Scientist: The target is an antibiotic biosynthesis monooxygenase from Bacteroidota, possibly just one domain of it. Where does our antibody Fv sit?

Colleague: On a patch of helices, strands and a short loop. All the structures and outcomes here are computed rather than measured.

Scientist: Here is the target: MPSDHPFAVLYAFHVKPGLQDDFILSWTELTQLIYESEGSCGSRLHRSDDHLYIAYAAWPSRQLWVEASDGEQVKDDATEEALMAAREKMRECCSHIETLHTLETVTDLLE

And the starting heavy and light chains, each numbered sequentially: VH: EVKLHQSGAELVNPGASVKISCKAPGYTKILRRMEWVKQRPGHGLEWIGEINAKRFIINYNEKFKDKATFTADTSSNTAYMQLSSLTSDDSAVYYCAKIHEGYWGQGTTVTVSS VL: DIELTQSPSSMYASLGERVTITCKASQDISNELNWFQQKPGKSPKTLIYHADNLADGVPSRFSGSGSGQDYSLIISSLEFEDMGIYYCLQLYELPYTFGGGTKLELK

In silico complex, binder last:
């Protein structure tokens, strides 16, 4: 069946010791703002081990993801400030953040 | 039209480090996605990696993960790439680029003395 | 890593000639392919993005075509200023990779 979310990105978050709960909270806040203001289709955060978290982030297209990453969407000042604050909180919890894969959805059997 | 301006040419000793800067005066999005590229005669062009400073995402080509370090300075709106433990294989022209937007810096020649 | 194989590696062509340069990817890259030109001592200049979209300020004699694994850059009527090296670049998956280049020289 065709996917409603034909594009996805896998991110890896390398979380500093003792900051896992703070990371989850800040990731959650940030991810909701991205959904509301940058046009993502939502995301799921997975724990691989105590220091490695993987997110599957769904997007309507590669082009929209690129535009969001480049800051091309119009936001009011309050929203932009909230995004910046949430990103800074999440960054403080991580030693680094990387993109593992960009993905085309071929078949989607999730409910 | 965005013009990316890189720091000048470097002549360095083996084992040293070098830090290349990249900025575009008047362009506010330089601290978003920025690509770094190495060019050597006979080895073509190689993508070193990218930094999205505003998103705090750094992606290194595995080949360069122990060679290159990307940083950015929000106060000066400048992106940096540091190359460490230099050898003759690191002699090249290095570019910063906003590849998805089609903008390239003028290049920085790094020469590692033998 | 996705390999891009350009052909030819170099060529000679006459003014006014139609020039075709090819780039073959080791897998389907869904038109996530750019072409750029580099003249000696100059920085790269993007010509084509997303396989067939002409970049702003690039002369209309340049065009791109292709899909899947097979892509082409076409210069409909070669001009003297078109001498240089042409590269393809895939932006489909990390690490991003470049073709080996095609050197275009005046006959």
């Amino acid at each position: 069946m065709p996917s409603d979310h034909p594009f996805a990105v896998l991110y890896a978050f390398h979380v500093k010791p003792g900051l896992q709960d703070d990371f989850i909270l800040s990731w959650t806040e940030l991810t909701q703002l991205i959904y509301e203001s940058e046009g993502s289709c939502g995301s799921r955060l997975h724990r691989s081990d105590d220091h490695l978290y993987i997110a599957y982030a769904a997007w309507p297209s590669r082009q929209l993801w690129v535009e969001a990453s480049d800051g091309e969407q119009v936001k009011d000042d309050a929203t932009e400030e909230a995004l910046m604050a949430a990103r800074e909180k999440m960054r403080e919890c991580c030693s680094h953040i990387e993109t593992l894969h960009t993905l085309e959805t071929v078949t989607d059997l999730l409910e | 039209e965005v013009k990316l301006h890189q720091s000048g040419a470097e002549l360095v000793n083996p084992g040293a480090s070098v830090k290349i800067s990249c900025k575009a005066p008047g362009y506010t999005k330089i601290l978003r996605r920025m690509e770094w590229v190495k060019q050597r005669p006979g080895h073509g062009l190689e993508w070193i990696g990218e930094i999205n400073a505003k998103r705090f995402i750094i992606n290194y080509n595995e080949k360069f993960k122990d060679k290159a370090t990307f940083t950015a300075d929000t106060s000066s709106n400048t992106a940096y790439m540091q190359l460490s433990s230099l050898t003759s294989d690191d002699s090249a022209v290095y570019y910063c680029a906003k590849i998805h937007e089609g903008y390239w810096g003028q290049g920085t020649t790094v020469t590692v003395s033998s | 890593d996705i390999e891009l194989t350009q052909s030819p590696s170099s060529m000679y062509a006459s003014l006014g000639e139609r020039v075709t340069i090819t780039c073959k990817a080791s897998q389907d890259i869904s038109n996530e392919l750019n072409w750029f030109q580099q003249k000696p001592g100059k920085s790269p200049k993007t010509l084509i993005y997303h396989a067939d979209n002409l970049a702003d300020g690039v002369p209309s004699r340049f065009s791109g075509s292709g899909s899947g694994q097979d892509y082409s850059l076409i210069i409909s009527s070669l001009e003297f200023e078109d001498m240089g090296i042409y590269y393809c670049l895939q932006l489909y998956e990390l690490p991003y990779t470049f073709g080996g280049g095609t050197k275009l020289e005046l006959k």

What about R to K at position 32 of the heavy chain?

Colleague: It comes out behind in the prediction. In CDR-H1, arginine forms a salt bridge with target E80 and a hydrogen bond to the D70 backbone. Lysine bonds to the G71 backbone instead and loses the bridge, so it may keep the bulk with less benefit. The start remains the working design.

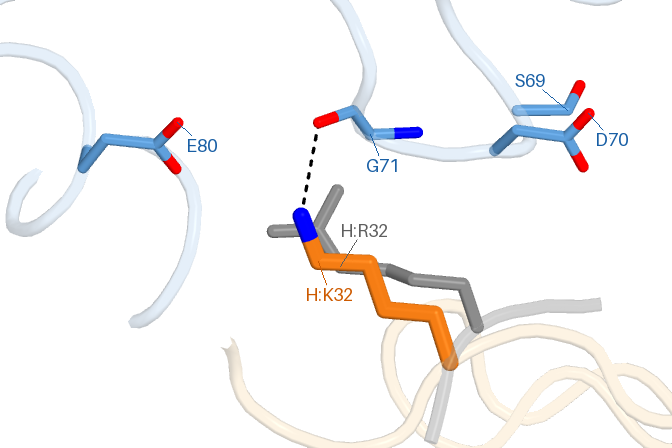
Heavy R to K at position 32 near target D70, G71 and E80, with the old side chain gray, the new orange and target residues blue. Throughout, dashed lines are the polar contacts of just the one model drawn; the text counts only contacts that most of the models share.

Scientist: Try I to L at heavy position 57, with Y to Q at light position 92.

Colleague: That is predicted to be very harmful, and the model cannot place the antibody reliably. Originally, heavy I57 rests against target Y11, I97 and E98, while light Y92 hydrogen-bonds to R62, T102 and E104. Either replacement could be responsible.

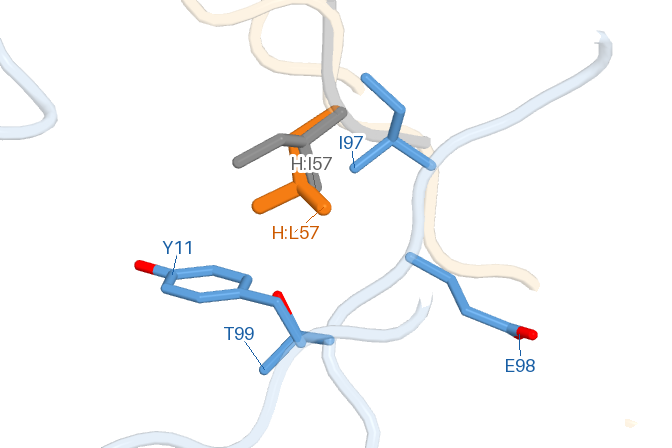
Heavy I to L at position 57, overlaid on the earlier pose, near target Y11, I97 and E98.

Scientist: And R to Q at position 32 with N to H at position 59, both heavy?

Colleague: The pair falls far behind in the prediction, with no dependable binding geometry. Glutamine cannot make the salt bridge to target E80, and histidine may not reproduce asparagine's hydrogen bonds to T99, but we cannot separate their effects.

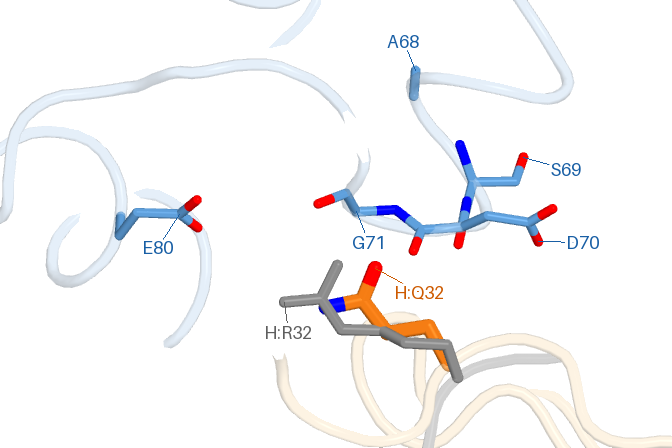
Heavy R to Q at position 32 near target D70, G71 and E80.

Scientist: What does I to V at heavy position 57 do?

Colleague: It is expected to give a weaker binder. Valine still touches target I97 and E98 but no longer reaches Y11, suggesting that isoleucine's extra carbon fills useful space. Light E93 also loses its hydrogen bonds to target H101 and T102.

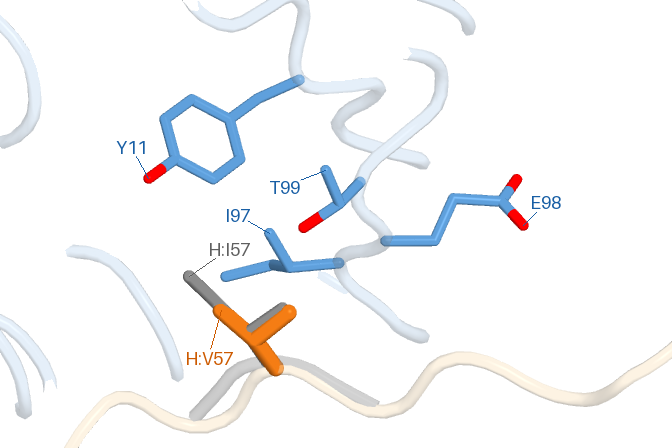
Heavy I to V at position 57 near target Y11, I97 and E98.

Scientist: How about R to G at heavy position 32?

Colleague: That comes out ahead in the prediction and becomes the working design. Glycine gives up the E80 bridge and only grazes target S69 and D70, while heavy K54 now settles against G71. The contacts don't fully explain the gain, though extra room or backbone flexibility may help.

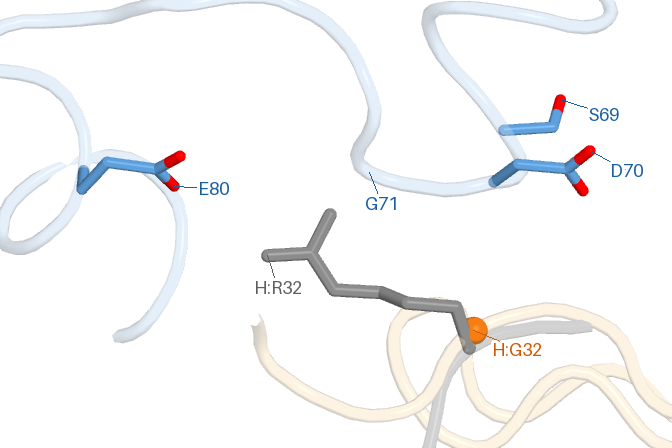
Heavy R to G at position 32 near target S69, D70, G71 and E80.

Scientist: Suppose we add R to Q at heavy position 33 and Y to P at light position 92.

Colleague: The variant is expected to be a much weaker binder, and its placement is uncertain. Glutamine removes the charge that pairs with target D70. Proline removes tyrosine's hydroxyl and constrains a backbone that bonds to target R62 and T102. Either could matter.

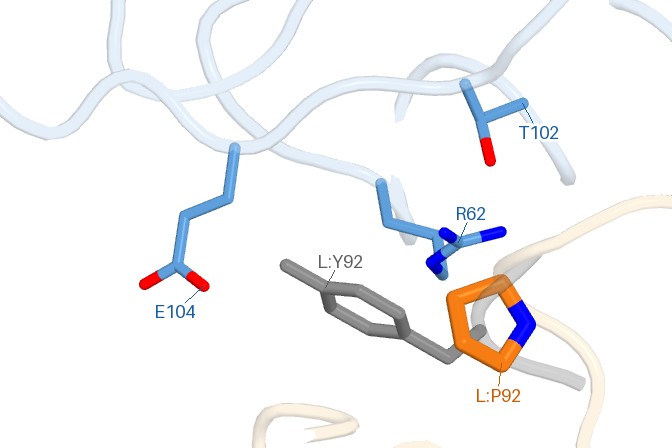
Light Y to P at position 92 near target R62, T102 and E104.

Scientist: And K to R at heavy position 54?

Colleague: It is predicted to stabilize the complex, so it joins the working design. In CDR-H2, lysine pairs with target E80. Arginine keeps that bridge, adds one to E38 and hydrogen-bonds to the A68 backbone. Its broad charged tip probably gains more than it loses by lying near the positive K75 and R87.

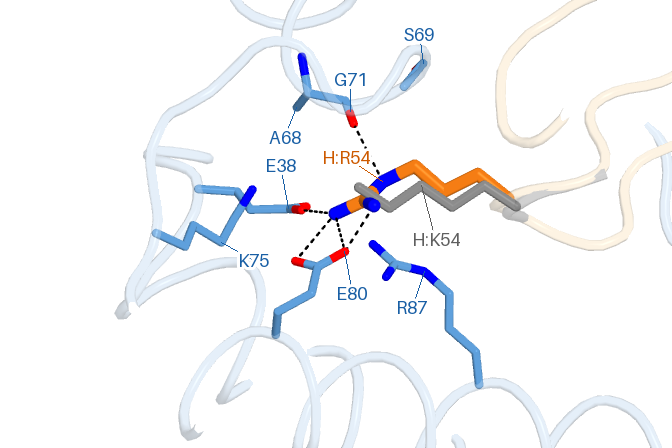
Heavy K to R at position 54 near target E38, A68, E80 and R87.

Scientist: What about F to W at heavy position 56, plus L to I at light position 91?

Colleague: Together they are predicted to be harmful. Phenylalanine lies along target R87, E88 and R91, whereas tryptophan keeps only R91. Light 91 just brushes target R62 either way. The larger ring may fit poorly, though it isn't tested alone.

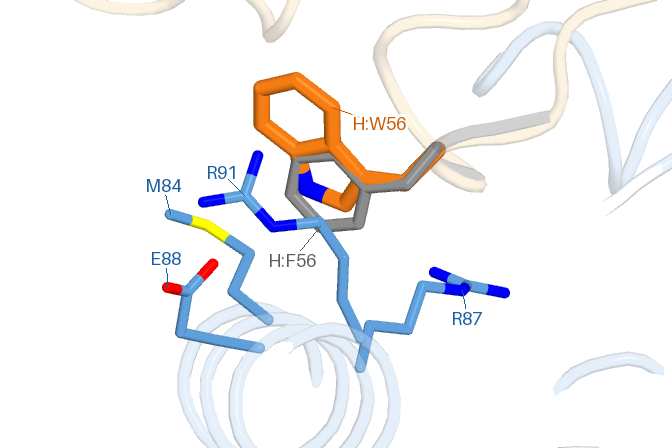
Heavy F to W at position 56 near target R87, E88 and R91.

Scientist: Take R to W at heavy position 54 and E to P at light position 32.

Colleague: That is predicted to destabilize the complex greatly. Tryptophan adds packing against target L83 and M84 but gives up the bridges to E38 and E80. Proline still touches target R62 but loses glutamate's bridge to it. Both chains lose charge pairs, so the blame is unresolved.

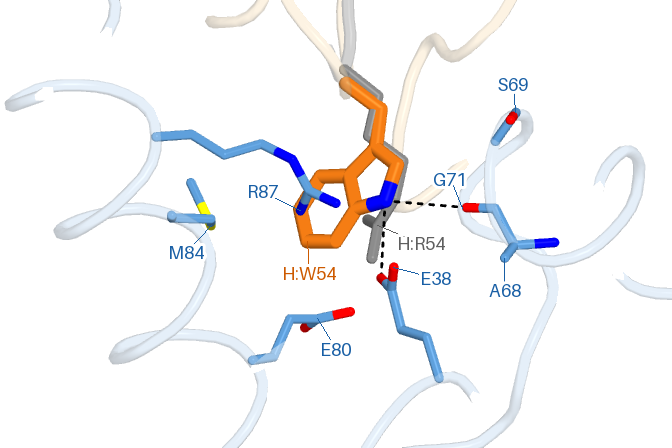
Heavy R to W at position 54 near target E38, E80, M84 and R87.

Scientist: How does S to R at light position 30 fare?

Colleague: It lands behind in the prediction. Serine's hydrogen bond to target E104 becomes a salt bridge, but light Y92 loses its bonds to E104 and R62, and light E93 its bond to H101. The long side chain seems to unsettle its neighbors.

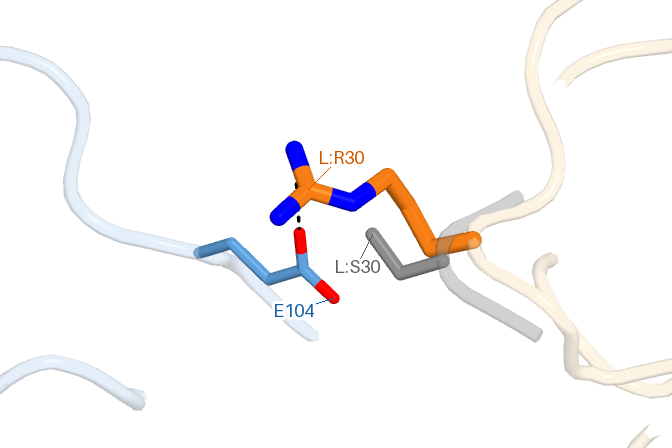
Light S to R at position 30 beside target E104.

Scientist: And F to L at heavy position 56 with L to N at light position 91?

Colleague: We expect a far weaker binder. Heavy L56 touches the same target residues as phenylalanine, though it lacks the flat ring. Light N91 drifts from target R62, and light E93 loses H101 and the T102 backbone. That hints at a disturbed CDR-L3, without isolating either replacement.

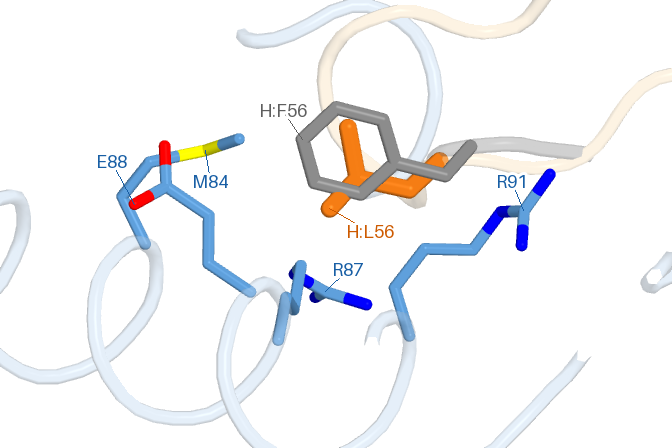
Heavy F to L at position 56 near target R87, E88 and R91.

Scientist: What of R to W at position 33 and R to L at position 54, both heavy?

Colleague: The combination is predicted to be harmless, about level with the working design, which we keep. W33 trades the salt bridge to target D70 for packing on W65 and a hydrogen bond to S69. L54 loses the E38 and E80 bridges and makes only glancing contact. A gain may offset a loss, but evidently neither arginine is indispensable in this pairing.

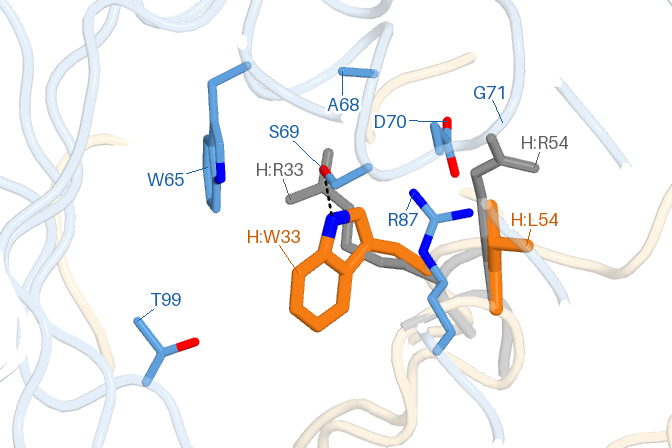
Heavy R to W at position 33 and R to L at position 54 near target W65, S69, D70 and R87.

Scientist: Consider G to L at position 32 and R to K at position 33, also heavy.

Colleague: This one comes out far behind in the prediction. Leucine adds bulk while only skimming target D70 and G71. Lysine keeps the D70 bridge but loses the V66 packing and the backbone bond to D70. Crowding or lost contact could each contribute.

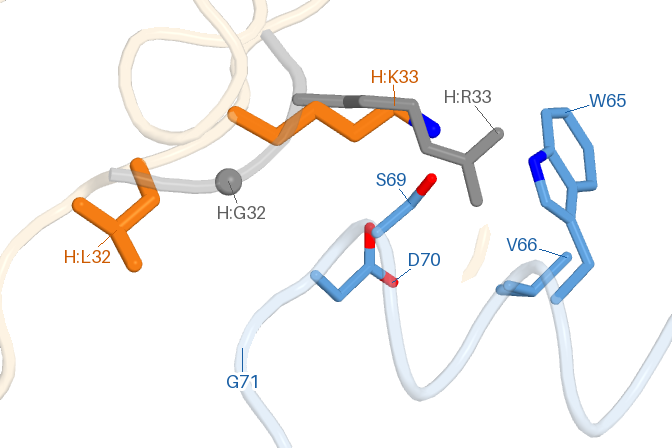
Heavy G to L at position 32 and R to K at position 33 near target V66, D70 and G71.

Scientist: And E to D at light position 32?

Colleague: It is predicted to be severely harmful. In CDR-L1, glutamate both lies against target R62 and forms a salt bridge with it. Aspartate has the same charge but holds no lasting contact, apparently being a carbon too short. Light E93 also lets go of target H101 and the T102 backbone.

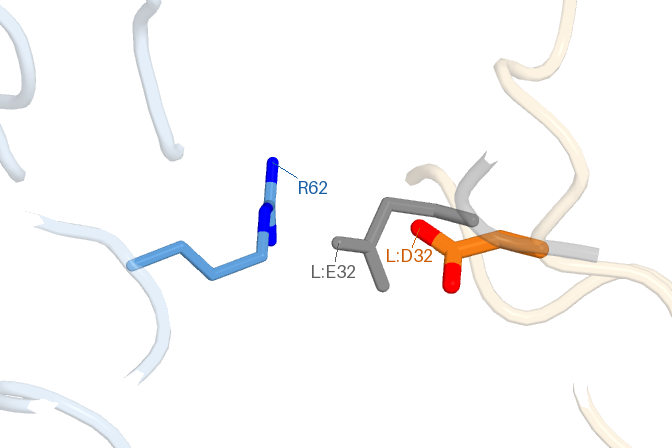
Light E to D at position 32 beside target R62.

Scientist: What about R to E at position 55 and E to Q at position 101, both heavy?

Colleague: The pair is predicted to be helpful and enters the working design. R55 bridges to target E38 but sits near the positive R87, whereas glutamate pairs with R87. In CDR-H3, E101 faces the negative D70 and E72 of the target, and glutamine hydrogen-bonds to both. Each plausibly relieves repulsion, though their shares are unknown.

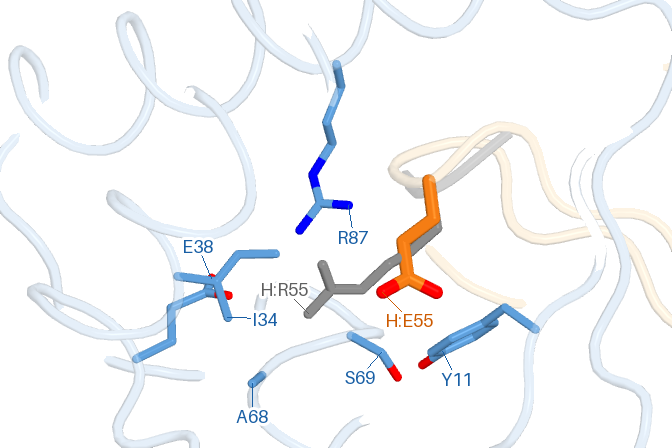
Heavy R to E at position 55 near target E38, S69 and R87.

Scientist: Which design is best overall?

Colleague: That one, carrying heavy G32, R54, E55 and Q101 with the light chain unchanged. It is expected to be a much stronger binder than the start, and its interface is modelled with confidence.

Its sequences are: VH: EVKLHQSGAELVNPGASVKISCKAPGYTKILGRMEWVKQRPGHGLEWIGEINAREFIINYNEKFKDKATFTADTSSNTAYMQLSSLTSDDSAVYYCAKIHQGYWGQGTTVTVSS VL: DIELTQSPSSMYASLGERVTITCKASQDISNELNWFQQKPGKSPKTLIYHADNLADGVPSRFSGSGSGQDYSLIISSLEFEDMGIYYCLQLYELPYTFGGGTKLELK

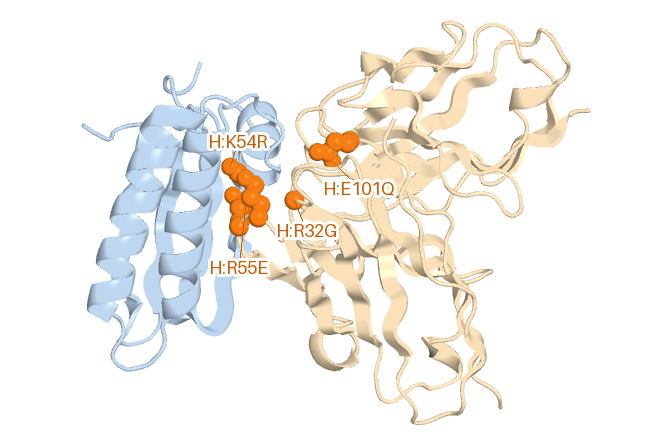
The whole final complex, with the target pale blue, the binder pale orange and side chains that differ from the start as orange spheres.

Scientist: So what does this target want from a binder?

Colleague: The predictions favor charges matched to their immediate surroundings. On the heavy chain, that means arginine over lysine at 54 for target E38 and E80 and, taken together, glutamate at 55 for R87 and neutral glutamine at 101 for D70 and E72. They favor glycine at heavy 32, isoleucine at 57 to reach target Y11 and, less certainly, phenylalanine at 56 along the R87 helix.

On the light chain, they favor a full-length glutamate at 32 for target R62 and a small serine at 30, with Y92 and E93 left to bond along the strand from target H101 to E104. Avoid shortening side chains that only just reach, leaving like charges face to face, or adding a salt bridge at the expense of neighboring hydrogen bonds.